The target is an NmrA-like domain-containing protein from Dothideomycetes, possibly a single domain of it: MILFDVFRNFITSERSSTSLSFVNHSFLYMPALESISFAAFIVSMFHLPTRRPSPPSTMPIKTALVLRATGVQGTGVTRHLLEAGWKVHGLVAIADDARATKLKALGATLFQGSLADTSVVETAIQGCSALFLNQMPSFTDDSEIGEASSVLAIAKAAGVKHIVHSTQLTLNDPDVAVKFKDSIVAPAILEKGKVEQLVRDSGIPWTIIRPGYFMSNLIAPLVDFMFPELRQGIYRTSMPPGTALPLVDPDDIGAFAVAAFDDPQRFGGKVVSVAGEKLSIENIVAEISRKGRKEVKIAHRTKEEMEKESLNPLVAGQLLSVDLHEWVDLDEVRSWGLPLTPFNEFLDKHKDAIAV

The starting design is an 82-residue minibinder: MFEDLDFDAEDLKNVIDVLNFVFAMYDGDSDATKDDIEKVVAFIKKHFPNSDKVTGLVRYLFESGLTFREVKEILRKILEKK

Structure prediction before any mutation:
């Protein structure tokens, strides 16, 4: 009783000072809608001839289920889908917090639950023609695989016509399982590869997106977990000097997902790597330092330090990215003709989240 | 209050390291589901088998409705008092 009251009071006092991470992302929302509405109004008012057939057979608005809709990928996918005229069902852990409220304000319908709650998934997927599949890895058992098997069966029974499955660029390396067999984070890689195969075998048309290194790892709030010394001017890393990272803005994953849902002939049966820019860790840190107006030093872990921290999954997980740049061709990514945000533009867009 | 619960500092640090990693895997400020909590506890128990007191606290805090961030901050404050 007393212990629980102390926890509640502790959380309440800390919570009142940390609302800054909820800064509005609706920057592109209003101009695009106003521009479309204005053009349609002008054509209608002046009775101008058009080069296109009219009046159209209006295509039905499609509905997509977005898993983990309040995450950095799910937020971008949801916004892009709604902007493209899709209805969105979102599966979320909490349906009435600030993040969920923001998605509802954009027009998403939210369902509270986990992937293990099959009745919630069955309810949320009703009327959906599309599924965005994104999962938390299990590190110790087959629960990610079991969750995916269940969701895929439910999606098939519900008549889903297209799955967009987001995994990770590391799977482009044919030797990744051997390279990392002894790593504490190896199960995460192997499970995602197995779920990709379940998606391919599901009998549902699919697109697999393999995103690169998330730019959101490098700003608040994630950077405080990924690089906890950055606010002290130290970028501590297990990556060797000169390591290049294939960076992606998670919002651009949303643009690729929507393109796949809107054009299943083009994207069906494709494995699509997504990265916007390759930068060395030195150039990444220089951009953060420049935009944040603070000197940042790179601290490379020694071999001894990495061995002492071999059971720290943050340290082990950084090693997954060392060779990642070898496994994506940016010219191939650009050939899709979709938005790819440079890191400097990402930092400008998120300047209040630069943590130096 | 938490002084009545004998927590090993190394176990606290190891669990905090896991929570830092898992938080990134949850796409930032996502709140944990019950099943997400069980995945985290299983990972901790597999790699830190002597951490039962700390994993018991982690499970209790999540079952009380706390987020990953809130649980991590509580563990960090307990560790700092050591």
């Amino acid at each position: 009783m007393i212990l629980f009251d102390v926890f509640r009071n502790f959380i309440t006092s800390e919570r009142s000072s940390t609302s800054l991470s909820f800064v509005n992302h609706s920057f592109l929302y209003m101009p695009a809608l106003e521009s479309i509405s204005f053009a349609a109004f002008i054509v209608s008012m002046f009775h101008l001839p058009t080069r296109r057939p009219s009046p159209p057979s209006t295509m039905p608005i499609k509905t997509a289920l977005v898993l983990r809709a309040t995450g950095v990928q799910g937020t971008g996918v949801t916004r892009h889908l709604l902007e493209a005229g899709w209805k969105v069902h979102g599966l979320v852990a909490i349906a009435d917090d600030a993040r969920a409220t923001k998605l509802k304000a954009l027009g998403a319908t939210l369902f509270q639950g986990s992937l293990a709650d099959t009745s919630v998934v069955e309810t949320a997927i009703q009327g959906c023609s599309a599924l965005f599949l994104n999962q938390m890895p299990s590190f110790t058992d087959d629960s990610e695989i079991g969750e995916a098997s269940s969701v895929l069966a439910i999606a098939k029974a519900a008549g889903v016509k297209h799955i967009v499955h987001s995994t990770q660029l590391t799977l482009n390396d044919p030797d990744v399982a051997v390279k990392f067999k002894d790593s504490i984070v190896a199960p995460a890689i192997l499970e995602k590869g197995k779920v990709e195969q379940l998606v391919r075998d599901s009998g549902i048309p699919w697109t697999i997106i393999r995103p690169g290194y998330f730019m959101s790892n490098l700003i608040a709030p994630l950077v405080d977990f990924m690089f906890p010394e950055l606010r002290q001017g130290i970028y501590r890393t297990s990556m060797p000097p000169g390591t290049a990272l294939p960076l992606v803005d998670p919002d651009d994953i949303g643009a690729f997902a929507v393109a796949a849902f809107d054009d299943p002939q083009r994207f069906g049966g494709k494995v699509v790597s997504v990265a916007g820019e390759k930068l060395s860790i030195e150039n990444i840190v220089a951009e953060i330092s420049r935009k944040g107006r603070k000197e940042v030093k790179i601290a490379h872990r020694t071999k001894e330090e990495m061995e002492k921290e071999s059971l720290n999954p943050l340290v082990a997980g950084q090693l997954l990215s060392v060779d990642l740049h070898e496994w994506v061709d940016l010219d191939e990514v650009r050939s899709w003709g979709l938005p790819l945000t440079p890191f400097n533009e990402f930092l400008d867009k998120h300047k209040d989240a630069i943590a130096v | 209050m938490f002084e009545d619960l004998d927590f090993d500092a190394e176990d606290l640090k190891n669990v905090i390291d896991v929570l830092n990693f898992v938080f990134a895997m949850y796409d930032g400020d996502s709140d944990a589901t019950k099943d997400d909590i069980e995945k985290v506890v299983a990972f901790i128990k597999k790699h830190f088998p002597n951490s039962d007191k700390v994993t018991g606290l982690v499970r209790y805090l999540f079952e009380s409705g706390l987020t990953f961030r809130e649980v991590k901050e509580i563990l960090r404050k307990i560790l700092e008092k050591k």

The binder's first helix lies against a largely nonpolar surface that includes target F139, L222, F225, M226, P313 and L314. The following loop runs past target G71, V72 and R99, and the second helix meets target R68, S114, T140 and I184. All structures and binding effects here are model predictions, and experiments might show otherwise.

The first variant replaces H with V at position 47, in the second helix, where the histidine rests on target I184. The predicted effect is positive, and this becomes the working design. Valine touches both I184 and target L311, probably suiting these greasy neighbors better than a polar ring does.

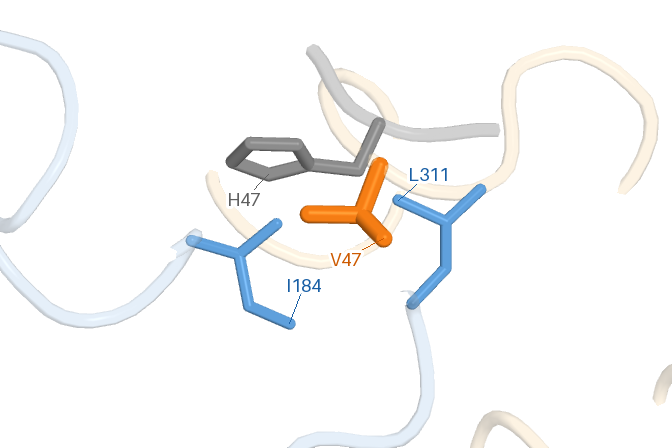
H to V at position 47 beside target I184 and L311, with the old side chain gray, the new one orange and target residues blue. Throughout, dashed lines are the polar contacts of just the one model drawn; the text follows the consensus of the predictions, so the two can differ.

Next come M to Q at position 25, which has no stable contact, and V to L at position 47, against target I184 and L311. Computed binding hardly moves, so the working design stands. Glutamine only grazes target M226, and leucine holds I184 but loses L311.

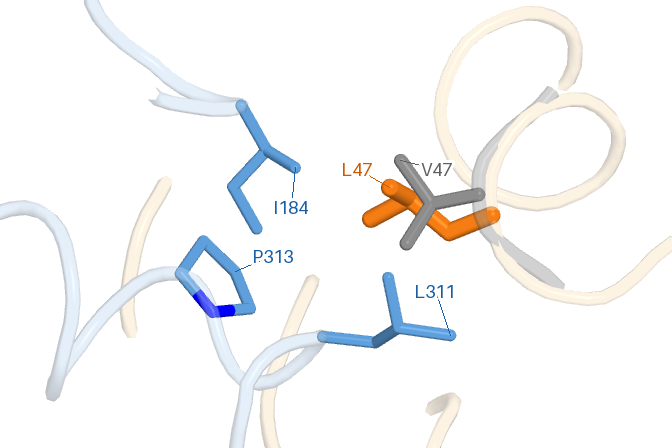
V to L at position 47, with target I184, L311 and P313.

Three replacements in the first helix follow: N to L at position 20, A to R at 24 and Y to F at 26. The old residues touch, in order, target F225, M226 and the M136–P137 pair. Computed binding falls sharply, and the variant is discarded. The model cannot place it reliably. A long, charged arginine may not fit where alanine met M226, though any of the three could be responsible.

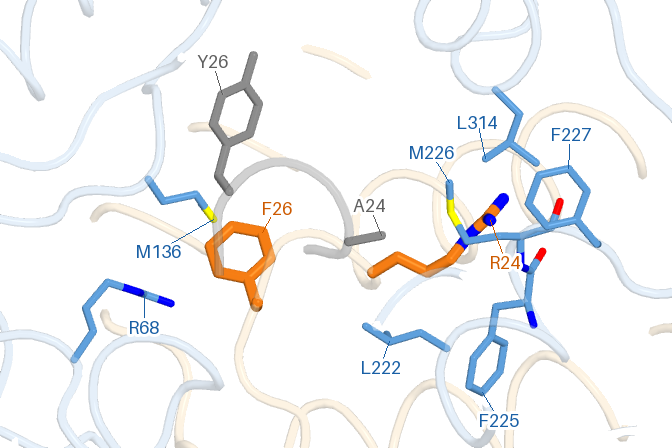
A to R at position 24 and Y to F at 26, laid onto the earlier pose near target M136, F225 and M226.

Binder F21 nestles among target F139, V185, P313 and L314, and binder V47 meets I184 and L311. A variant changes F to G at position 21 and V to I at 47. The predicted effect is neutral, and neither is kept. Glycine retains little contact, and isoleucine touches only L311. The binder shifts, however, bringing its M25 onto target V185 and its D27 into a hydrogen bond with target Q73, which may compensate for the missing ring.

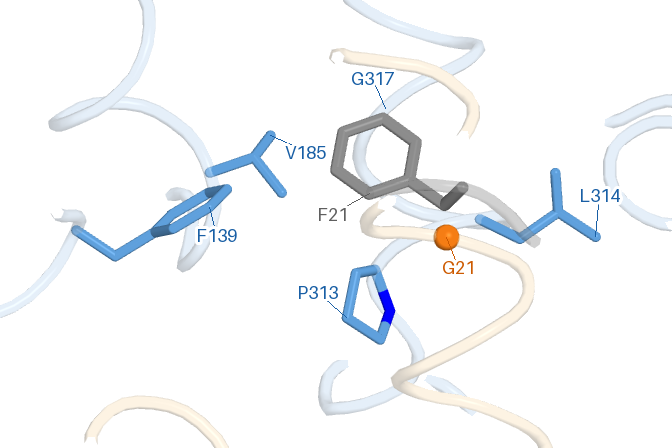
F to G at position 21, with target F139, V185, P313 and L314.

In the loop, D to V at position 27 is paired with T to I at 33. The aspartate brushes target G71, V72 and N134, while the threonine sits on target A93 and S114. This variant is much less likely to bind, by the model, and is dropped. In an altered pose, valine reaches target R99, P221 and L222, isoleucine finds no lasting partner, and binder D35 loses its hydrogen bond to S114. The loop may need polar side chains to stay seated.

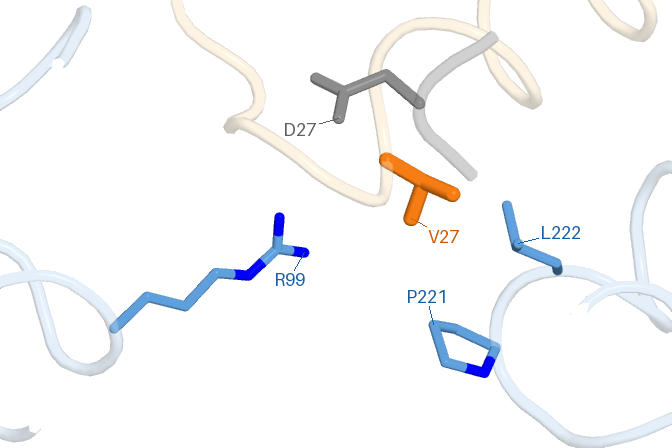
D to V at position 27, with the old binder laid onto the new pose near target R99, P221 and L222.

Another variant takes F to V at position 21, amid target F139, V185, P313 and L314, and A to T at 24, against target M226. Computed binding goes down, leaving the working design unchanged. The binder moves, with valine keeping only P313 and L314 and threonine still on M226. Since glycine was tolerated at 21, losing the ring is an incomplete explanation; extra bulk at 24 may matter.

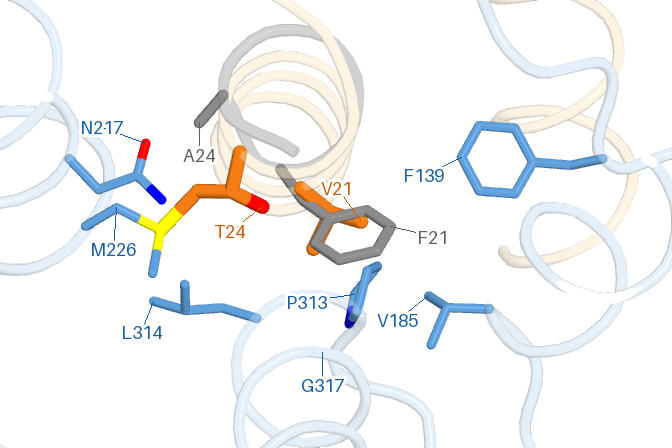
F to V at position 21 and A to T at 24, with target F139, M226, P313 and L314.

Then D changes to N at position 17, in the first helix, and S to G at 30, in the loop. The aspartate lightly touches target N312 and P313, and the serine skims target R68, T70, G71 and R99. The predicted effect is positive, and both are carried forward. Asparagine settles on N312, while glycine makes only faint contacts. Removing a negative charge near target E309 may help, as may a more flexible loop.

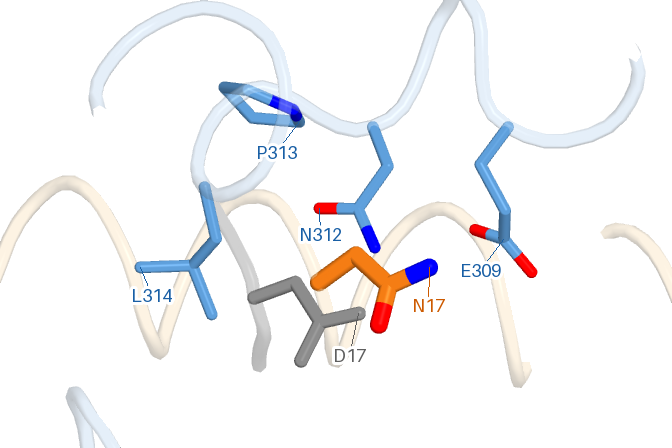
D to N at position 17, with target E309, N312 and P313.

The replacements K to I at position 46 and E to L at 70, in the fourth helix, alter residues touching target T140 and I11, respectively. By the model, binding becomes less likely, and both are rejected. Isoleucine stays on T140, but leucine has no steady partner, and binder A42 leaves T140 as the pose changes. These possibly exposed positions may suit charged side chains better.

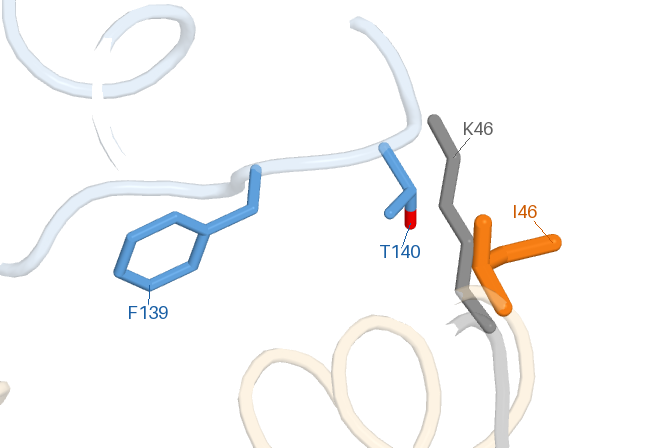
K to I at position 46, with target F139 and T140.

Binder D35 hydrogen-bonds to target S114, close to target D117, and binder F48 leans on target L311. A variant makes D to G at position 35 and F to L at 48. The predicted effect is negative, so it is set aside. Leucine preserves the L311 contact, but glycine makes none and the binder moves. The lost hydrogen bond is a plausible cause, along with glycine's tendency to loosen helices.

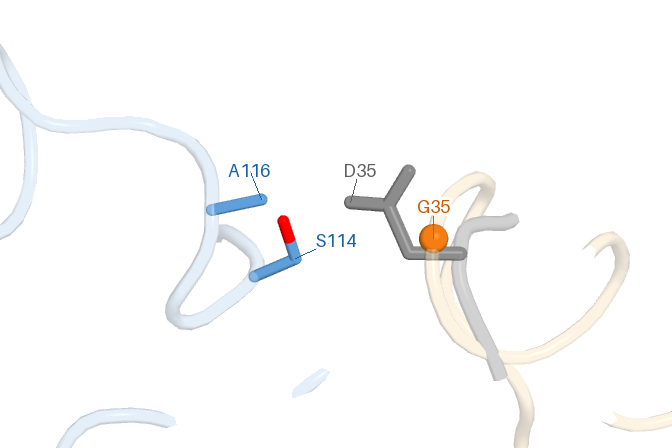
D to G at position 35, with target S114 and A116.

Back in the first helix, a variant combines N to R at position 20, F to Y at 23 and M to Q at 25. The asparagine touches target F225 and L314, the phenylalanine touches target P221, L222 and F225, and the methionine has no regular partner. Computed binding goes up, and all three enter the working design. Arginine extends to target P228, tyrosine stays on L222 and F225, and glutamine meets target P137 and F139. The pose adjusts so that binder V22 reaches F139 and binder D27 hydrogen-bonds to target V72 and Q73. The gain probably reflects this new seating, since glutamine did little in its earlier pairing.

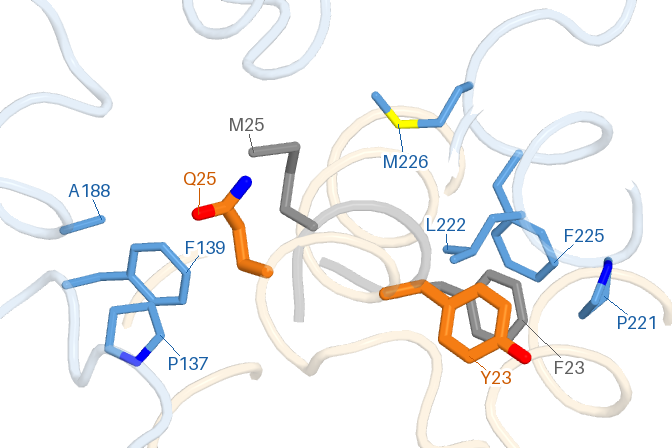
M to Q at position 25 and F to Y at 23, with target P137, F139, L222 and F225.

Now Y goes to A at position 26, against target M136 and P137, with F to L at 48, against target L311. The model finds this variant more likely to bind, and it becomes the working design. Leucine keeps L311, and the alanine backbone hydrogen-bonds to target R68. Binder D27 adds bonds to the target backbone at V72 and Q73, and binder D36 reaches M136. Removing the ring may let the loop sit closer.

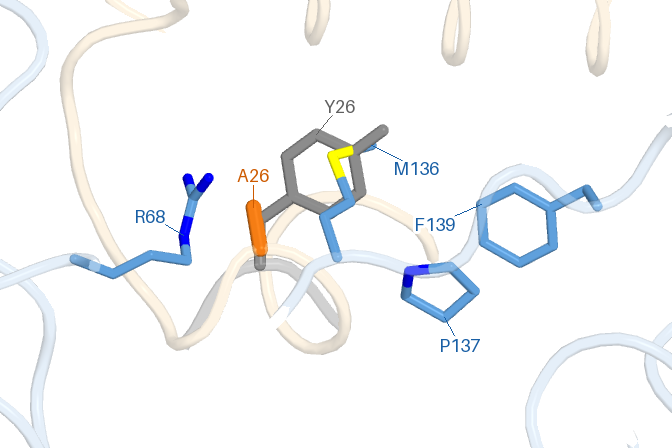
Y to A at position 26, with target R68, M136 and P137.

Binder D27 now hydrogen-bonds to target V72, Q73 and N134, while binder A24 still touches target M226. With A to V at position 24 and D to G at 27, the predicted effect is negative, and neither is adopted. Valine remains on M226, but glycine keeps only a backbone bond to V72, and binder A26 loses target R68. The missing carboxylate probably loosens the loop.

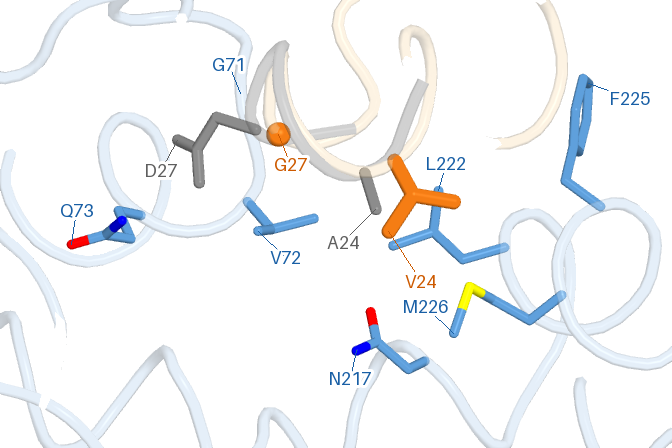
A to V at position 24 and D to G at 27, with target V72, Q73 and M226.

The same pair, A to V at position 24 and D to G at 27, is joined by K to D at 53, a third-helix position without stable target contact. Computed binding drops steeply, and the working design stays. The contact changes match the previous variant's and do not explain the larger fall; the charge reversal may act indirectly.

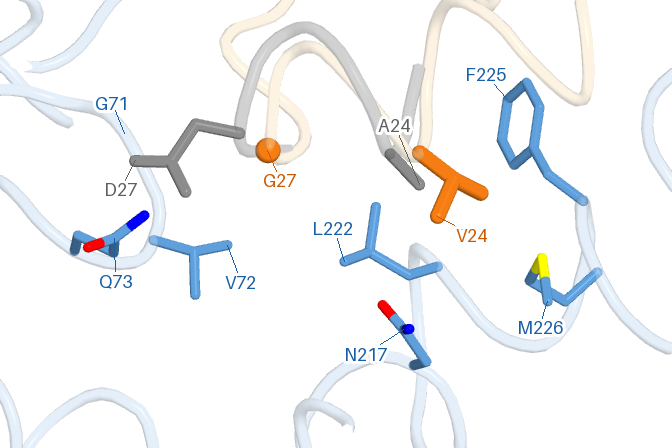
A to V at position 24 and D to G at 27, with target G71, V72, Q73 and M226.

A further variant combines D to S at position 11, D to G at 27 and G to S at 28. Binder D11 makes no steady contact, D27 has its hydrogen-bond network, and G28 brushes target V72 and L222. The predicted effect is strongly negative, and nothing is retained. Position 11 stays unengaged, serine 28 grazes target R99, and glycine 27 forms no hydrogen bonds. Binder V22 and Q25 also leave target F139, suggesting that the disturbance spreads into the helix.

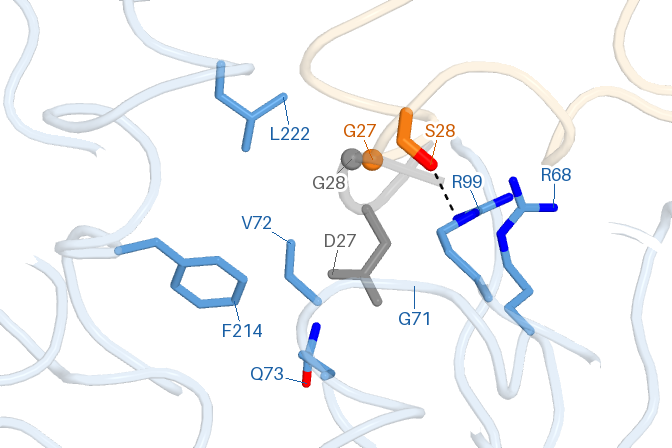
D to G at position 27 and G to S at 28, with target V72, Q73, R99 and L222.

D to G at position 27, the partner of target V72, Q73 and N134, is also paired with I to M at 44, which has no steady target contact. Binding is far less likely, by the model, and the variant is dropped. Methionine gains no partner, while the loop's bonds at 27 and two contacts with target F139 disappear. Glycine 27 is never tested alone, but it is the common thread in these losses.

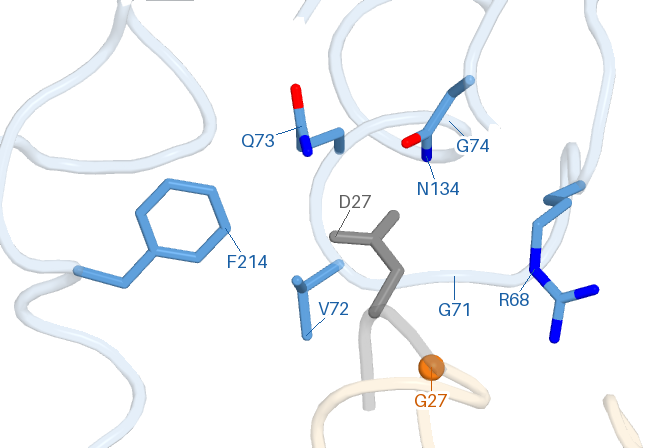
D to G at position 27, with target G71, V72, Q73 and N134.

A single replacement, V to I at position 22, lengthens a first-helix side chain resting on target F139. Computed binding is essentially unchanged, so valine stays. Isoleucine adds target M136, but binder K46 loses its hydrogen bond to the F139 backbone, perhaps offsetting the gain.

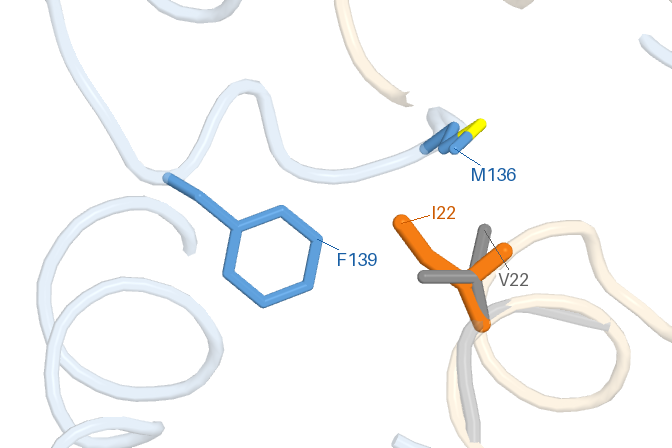
V to I at position 22, with target M136 and F139.

The best design carries N17, R20, Y23, Q25, A26, G30, V47 and L48. It has a confidently modelled interface and is predicted to be much more likely to bind than the start: MFEDLDFDAEDLKNVINVLRFVYAQADGDGDATKDDIEKVVAFIKKVLPNSDKVTGLVRYLFESGLTFREVKEILRKILEKK

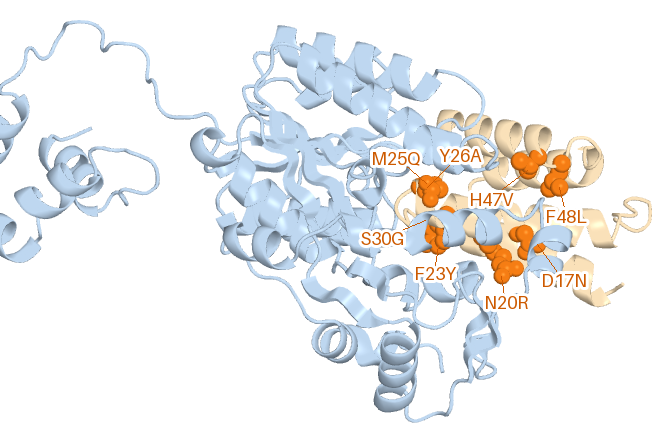
The final complex, with the target pale blue, the binder pale orange and side chains that differ from the start as orange spheres.

The predictions favor a first helix that covers the target's nonpolar surface: R20 and Y23 on target F225, and F21, V22 and Q25 around target F139, although the ring at 21 can be lost in a shifted pose. They also favor neutral N17 near target E309, small residues at 24 and 26, and aliphatic residues at 47 and 48. Polar side chains appear to anchor the rest, with binder D27 bonded to target V72, Q73 and N134, binder D29 and D36 paired with target R68, and binder D35 bonded to target S114. Most replacements are tested in groups, so individual roles remain inferences, but the model argues against removing the carboxylates at 27 and 35, enlarging position 24, reversing the charge at 53, or making 46 and 70 nonpolar together.